# Designing a minibinder against valyl-tRNA synthetase

The target is valyl-tRNA synthetase from Actinomycetes.

Target sequence: MSFQAYLDTIEEKTGLTPRQLIEIAQSRGYDDASVKAGVILDWLKADYGLGRGHGMALVHVIKRGPQIDAKHVGTTGSHSDESDVLWLDGKATKPA

Starting binder sequence: NREERDERIIDRVLDFIIRAIEDGDVSDGRRVVRNFVRKVRRGEISRNVARELVDLLEIFAPFFDRRGQRFIREVRRLIRRVLN

Predicted starting complex, target first:
């Protein structure tokens, strides 16, 4: 499953876009460098029922934005992404 | 059901890996991974669960620092032993 596929599934499960969830996380201060991933993951499970795999996709974009590391792009196998920039604004608005 | 059980297994193992990296002590995370691998080898956990865990670790490895990435490579190596 690609990184983008995890974000798309989060939207399906929660009814919120990744950007909307990032804005909520920012209002809680979770974009601060001192906040551990475990804290954010616990919040996502408690409030949105998200597992750790989906939660880590959000932790990444909360802390580092939509850019995927070059090591990840072009990796062969089932987890490759076609773009090195994640789409955060919802499935309905994705560029063609 | 089986999908929910599989998700709980992945969540538990990831939680130990993430905590091990963030706490700077990987001994418990390594132990949990070895138990997971043993269960996959015995057929108690499906190989598909193990493949998904490896994929997740590879996707999210860049989030962590050099020490964390090193531990993730060790974990992926251990899991791949039962996927060959």
């Amino acid at each position: 499953m690609s990184f983008q596929a995890y974000l798309d599934t989060i939207e399906e499960k929660t009814g919120l876009t990744p950007r909307q969830l990032i804005e909520i996380a920012q209002s809680r201060g979770y974009d601060d460098a001192s906040v551990k991933a475990g804290v954010i993951l616990d919040w996502l499970k408690a409030d949105y029922g998200l597992g750790r795999g989906h939660g880590m996709a959000l932790v990444h974009v909360i802390k580092r934005g939509p850019q995927i590391d070059a090591k990840h792009v072009g990796t062969t196998g089932s987890h490759s992404d076609e773009s090195d920039v994640l789409w955060l604004d919802g499935k309905a608005t994705k560029p063609a | 059901n089986r999908e929910e059980r599989d998700e709980r297994i992945i969540d538990r193992v990831l939680d130990f890996i993430i905590r091990a990296i963030e706490d700077g002590d990987v001994s418990d995370g390594r132990r949990v991974v070895r138990n997971f691998v043993r269960k996959v080898r015995r057929g108690e956990i499906s190989r598909n669960v193990a493949r998904e865990l490896v994929d997740l670790l590879e996707i999210f490895a860049p989030f962590f620092d050099r020490r964390g990435q090193r531990f993730i490579r060790e974990v992926r190596r251990l899991i791949r032993r039962v996927l060959n």

Every structure and outcome described here is a model's prediction, not an experimental result.

## 1. E58T

Binder E58, in helix 3, hydrogen-bonds to target H79. E58T is predicted to leave binding about as it is, so the starting design remains the reference, the best design so far. Threonine only grazes target G74, and binder I59 also loses H79, while binder E7 gains a salt bridge to target K13. The hydrogen bond seems dispensable, or its loss is offset.

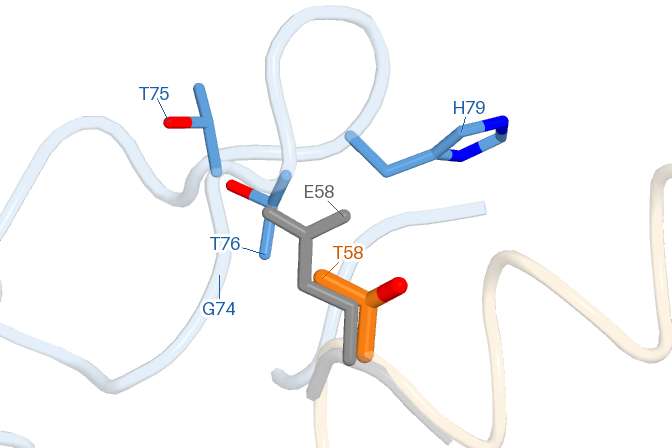
E58T near target G74, T75, T76 and H79, with the old side chain gray, the new one orange and target residues blue. Here and below, any dashes link polar atoms that lie close in one sampled model; some don't hold up in repeat predictions, and the text doesn't count them.

## 2. E58P

The same glutamate, partner of target H79, now becomes proline. Carrying E58P, the binder forms a predicted interaction far weaker than the reference's. Proline brushes target H72, the binder shifts, and contacts with target F3, G38 and H79 are lost. Since threonine is tolerated here, the likely problem is proline itself, which lacks the backbone NH that a helix uses for hydrogen bonding.

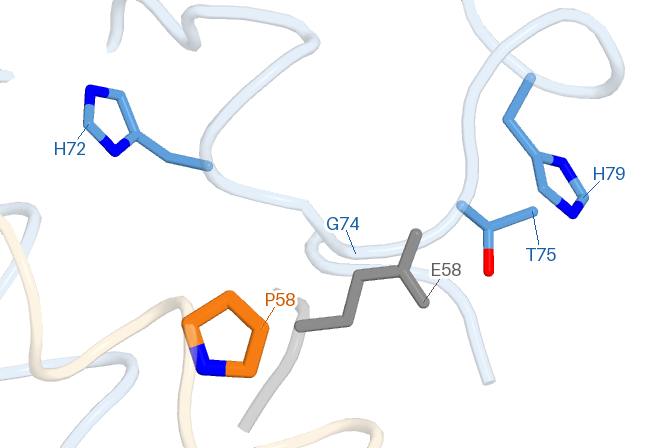
E58P with target H72, G74, T75 and H79.

## 3. F64Y

Binder F64 sits in a loop and rests against target M56. The modeled change is F64Y, and it appears to impair binding. Tyrosine leaves M56 and only skims target A37, and binder F60 loses target F3. New polar contacts from binder E7 and E52 do not compensate. The added hydroxyl probably suits this nonpolar spot poorly.

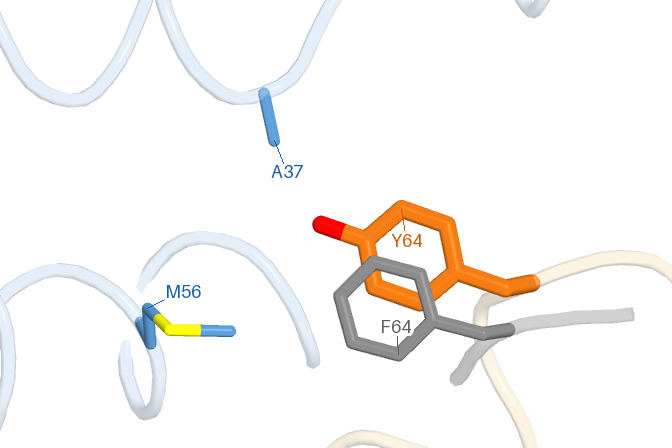
F64Y beside target A37 and M56.

## 4. E22P

Binder E22, in helix 1, lies against target K36 and A37 and hydrogen-bonds to the backbone of A37 and G38. E22P seems to hurt predicted binding badly. Proline makes no lasting contact, the binder moves, and binder D23 loses its salt bridge to target K36. Both the missing hydrogen bonds and a distorted helix could contribute.

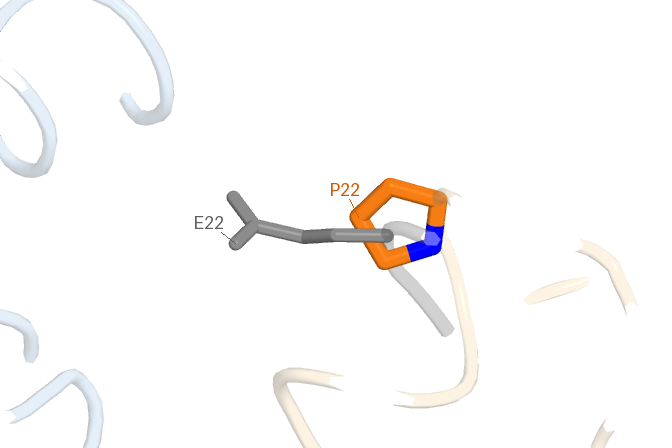
E22P, with the old binder laid onto the new pose and no target residue near enough to draw.

## 5. P62T

Binder P62, in helix 3, touches target D69, and its backbone hydrogen-bonds to target R64. P62T leaves computed binding essentially unchanged and is not kept. Threonine settles against target H72 instead, which suggests that one contact can stand in for others here.

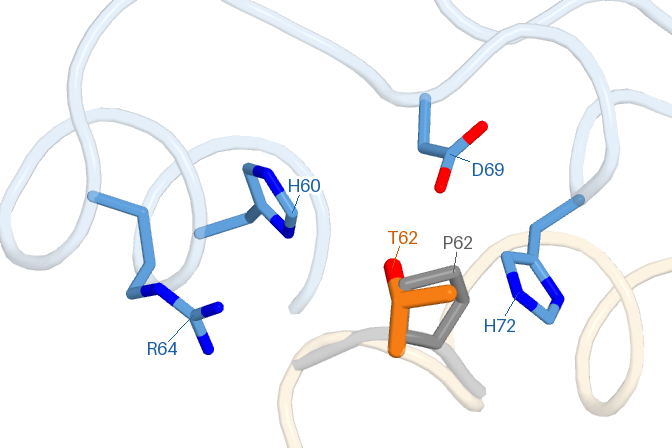
P62T among target H60, R64, D69 and H72.

## 6. Q69N

Binder Q69, in helix 4, has no stable contact with the target. With Q69N, the predicted interaction is weaker than that of the reference. Asparagine, the same amide on a shorter chain, makes no stable contact either, so the contacts do not explain this result.

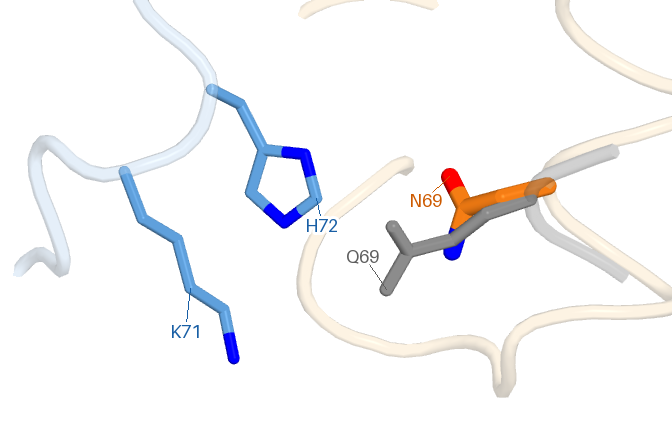
Q69N with target K71 and H72.

## 7. D15G

Binder D15, in helix 1, forms a salt bridge with target R52. Here the model tests D15G, which appears to enhance binding, and this variant becomes the reference. Glycine hardly reaches R52, but binder D11 gains salt bridges to target K45 and R52, and binder E7 gains one to target K13. Glycine usually costs a helix some stability, yet removing this side chain may free R52 to pair more favorably with D11.

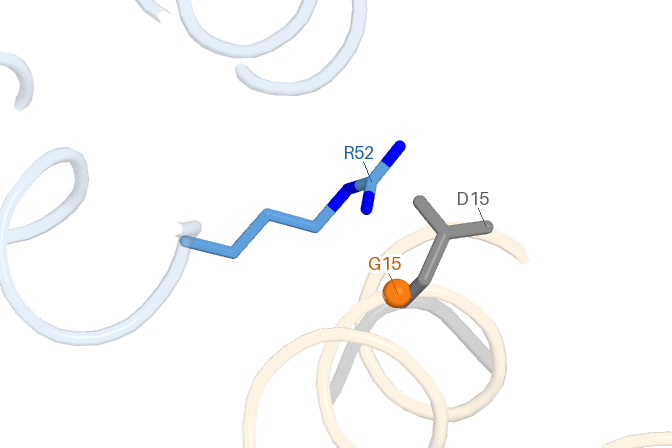
D15G next to target R52.

## 8. I18V

In the new reference, binder I18 of helix 1 nestles against target L41 and M56. In the prediction, I18V seems to hurt binding. Valine, one carbon smaller, keeps L41 but loses M56, as does binder F63. The extra reach of isoleucine probably helps hold this hydrophobic cluster together.

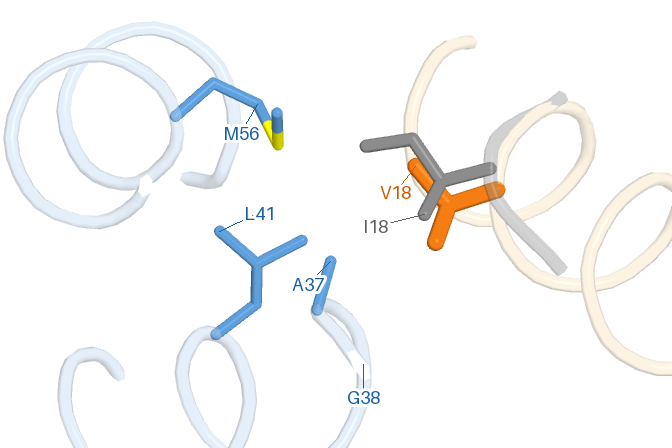
I18V with target A37, G38, L41 and M56.

## 9. E52I

Binder E52, in helix 3, makes only glancing contact with target Y6. E52I greatly weakens predicted binding. Isoleucine touches Y6 just as lightly, so the contacts offer no explanation. The glutamate's charge, or its greater preference for a helix, may matter.

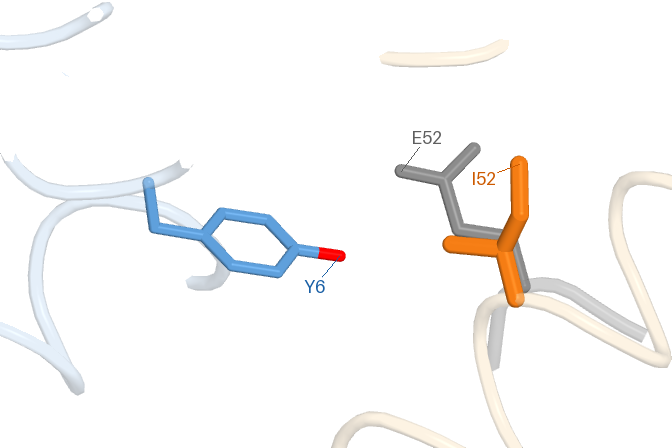
E52I beside target Y6.

## 10. F64Y

The loop residue F64, still against target M56, becomes tyrosine again, now in a binder containing D15G. Carrying F64Y, the binder is expected to interact more weakly than the reference does. Tyrosine again trades M56 for a faint touch on target A37. Binder I18 loses target L41, and binder E22 and F63 lose their packing against A37. The same result in two backgrounds supports a preference for a nonpolar ring.

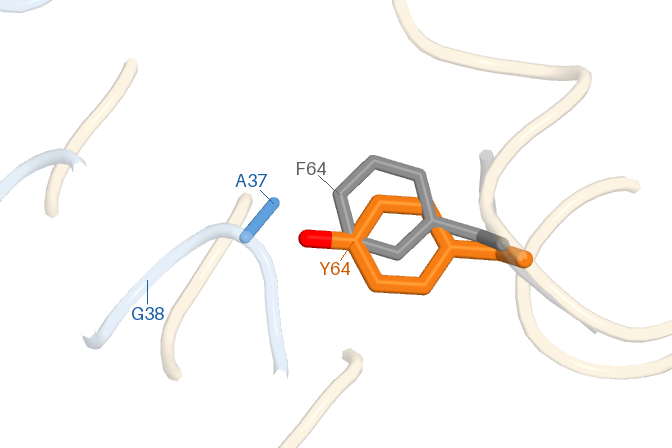
F64Y near target A37 and G38, with the old binder laid onto the new pose.

## 11. L14E

Binder L14, in helix 1, leans on target R52. When L14E is modeled, it appears to impair binding severely. Glutamate might seem a natural partner for arginine, but it hydrogen-bonds to the backbone of target G53 instead, and binder E22 loses a backbone hydrogen bond to target K36. The new bond probably cannot repay the cost of taking a charge out of water and giving up leucine's packing.

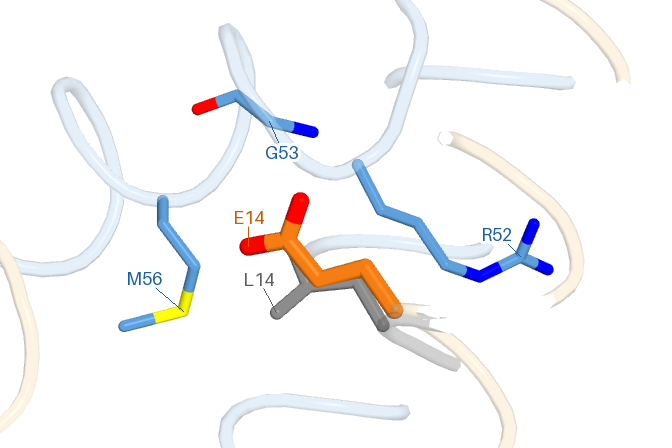
L14E with target R52, G53 and M56.

## 12. D11E

Binder D11, in helix 1, forms salt bridges with target K45 and R52, lies against G51 and R52, and hydrogen-bonds to the R52 backbone. D11E seems very harmful to predicted binding. The pose shifts, and glutamate sits against target G51, G53 and H54, hydrogen-bonding to the latter two. Its salt bridges are gone, and binder E22 loses contacts with target K36 and A37. The longer side chain plausibly carries its charge to a place with no good counter-charge.

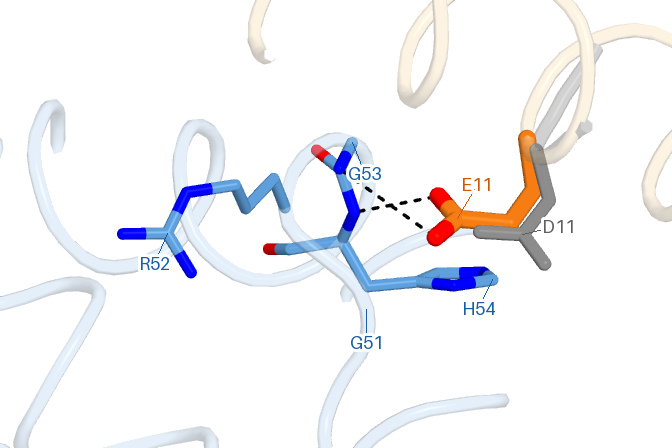
D11E along target G51 to H54, with the old binder laid onto the new pose.

## 13. D11Y

The same aspartate, paired with target K45 and R52, now becomes an aromatic residue. D11Y sharply weakens computed binding. Tyrosine contacts target G51, G53 and H54 and hydrogen-bonds to the G51 backbone. The binder shifts, with L14 moving from target R52 to G53, and binder I18 from target L41 to R52. The rigid ring may be too bulky to fit comfortably against this stretch of the target.

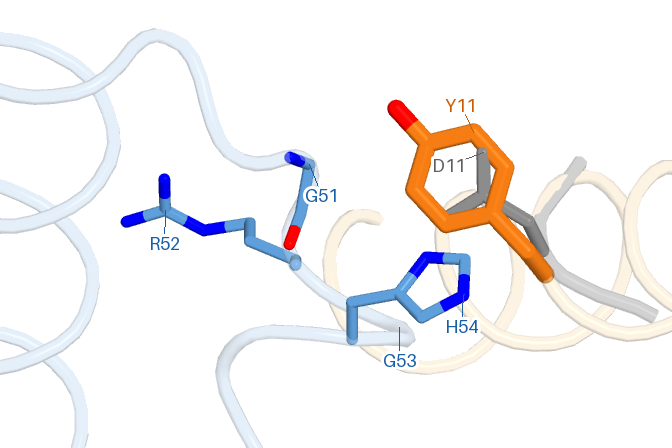
D11Y along target G51 to H54, with the old binder superimposed on the new pose.

## 14. F60V

Binder F60, in helix 3, covers target F3, M56 and A57. With F60V, the modeled interaction is much weaker than the reference's. Valine reaches only M56, and binder E22 loses its backbone hydrogen bond to target K36. This hydrophobic patch seems to need a side chain broad enough to span it.

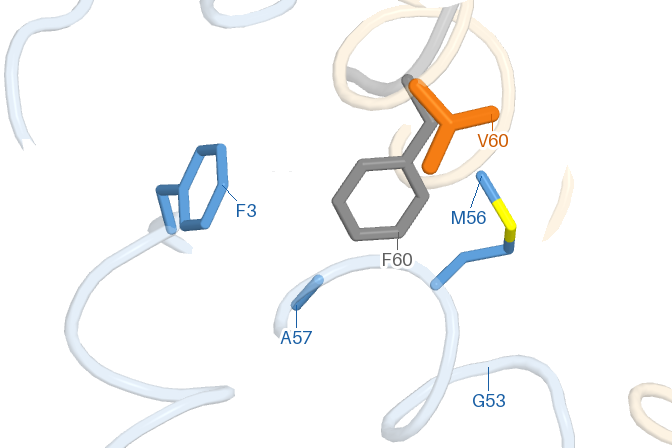
F60V facing target F3, G53, M56 and A57.

## 15. E52Y

Binder E52 only brushes target Y6 in the reference. The change modeled this time is E52Y, and it appears to impair binding greatly. Tyrosine does pack against target M1 and Y6, while binder E22 loses its backbone bond to target K36. Because isoleucine also fares badly here, glutamate may supply something, perhaps charge, that extra packing cannot replace.

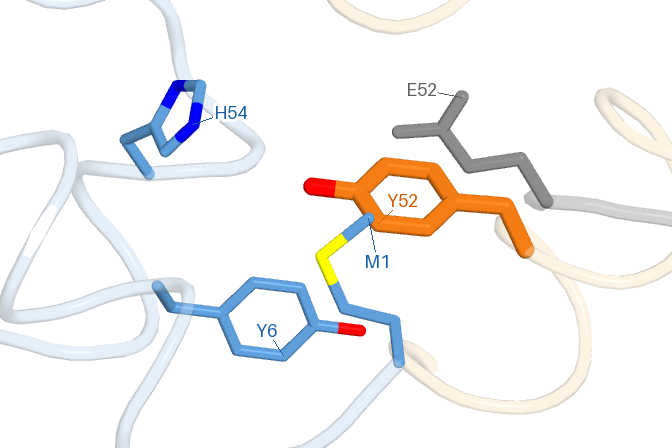
E52Y with target M1, Y6 and H54.

## 16. I18T

Binder I18 spans target L41 and M56. I18T seems to do great harm to predicted binding. Threonine only grazes target G38 and L41, and binder F63 loses both target M56 and a backbone hydrogen bond to target R64. Threonine is about the size of valine but does worse, suggesting that polarity adds to the cost of a shorter side chain.

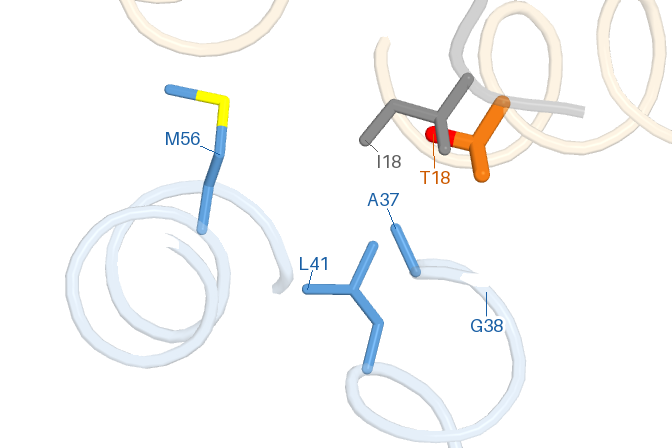
I18T with target A37, G38, L41 and M56.

## 17. D11M

Binder D11, salt-bridged to target K45 and R52, now becomes methionine. D11M strengthens predicted binding and joins D15G in the new reference. Methionine lies against target Y6, G53 and H54, and the pose shifts. Binder E7 gives up target K13 to pack against M1 and Y6 and hydrogen-bond to T9, while binder L14 leaves target R52 and binder I18 leaves target L41.

Glutamate and tyrosine also shift the pose and reach G53 and H54, so movement alone is not the explanation. Methionine probably fits because it is both uncharged and flexible, and it alone of the three packs against Y6.

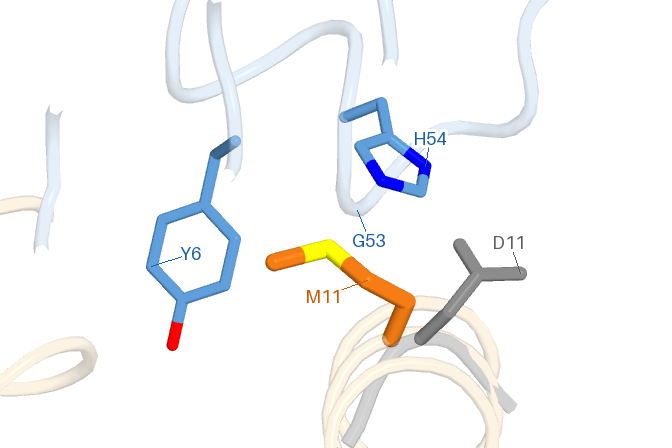
D11M with target Y6, G53 and H54, the old binder being laid onto the new pose.

## 18. E58R

In the shifted pose, binder E58 scarcely meets target K71. Carrying E58R, the binder forms a predicted interaction that roughly matches the reference's, and the change is not kept. Arginine lies alongside K71 despite their like charges. As with threonine earlier, the side chain seems to matter little provided the helix is preserved.

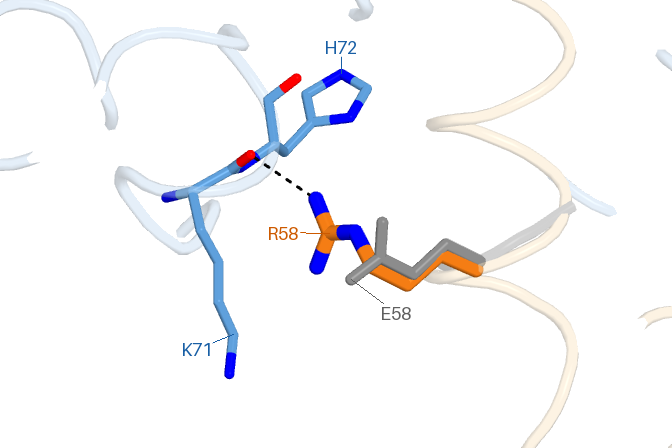
E58R beside target K71 and H72.

## 19. R51Y

Binder R51, in helix 3, makes no persistent target contact. When modeled, R51Y appears to leave binding unaffected, so the reference stands. Tyrosine finds no steady partner either, as expected of a position outside the interface.

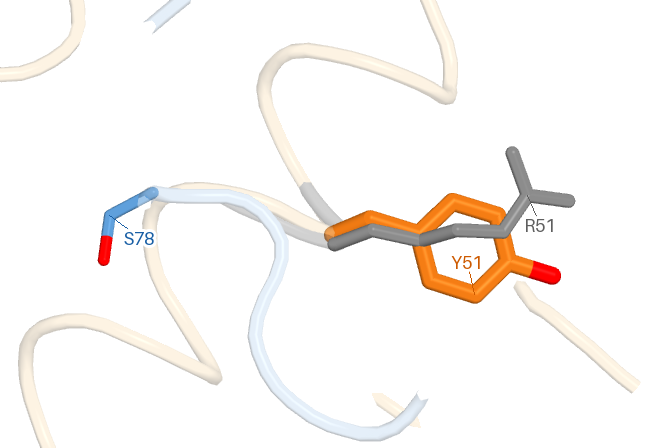
R51Y with target S78.

## What this target wants from a binder

The best design overall carries D15G and D11M. It is predicted to bind far better than the starting design, and its interface is modeled with confidence.

Final binder sequence: NREERDERIIMRVLGFIIRAIEDGDVSDGRRVVRNFVRKVRRGEISRNVARELVDLLEIFAPFFDRRGQRFIREVRRLIRRVLN

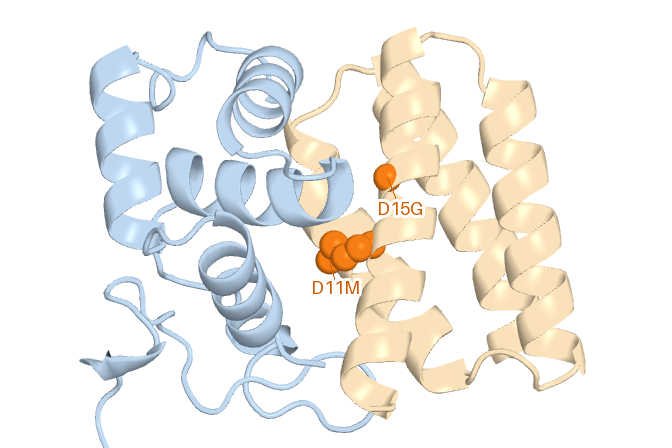
The final complex, with the target pale blue, the binder pale orange and the changes D11M and D15G as orange spheres.

The predictions favor a hydrophobic center around target M56, formed by binder I18, F60, F63 and F64. Position 18 does best with isoleucine's nonpolar reach, position 60 with a ring that also covers target F3 and A57, and position 64 with phenylalanine rather than tyrosine. Binder L56, I59 and F63 add packing, though no variant tests them.

Along helix 1, the predictions favor flexible methionine at 11 against target Y6, G53 and H54, leucine over glutamate at 14, and glycine over aspartate at 15. Polar contacts surround this center in the final model: binder E7 bonds to target T9 and H54, binder E22 to target R52, binder E52 to target Y6, and binder D55 to target S78. Glutamate at 52 is worth retaining, whereas binder positions 51, 58 and 62 tolerate some substitution without gain.

The predictions disfavor proline at helical positions 22 and 58, smaller side chains at 18 and 60, added polarity at 14, 18 and 64, glutamate or tyrosine at 11, and isoleucine or tyrosine at 52. They also prefer glutamine to asparagine at 69, for reasons the contacts do not reveal.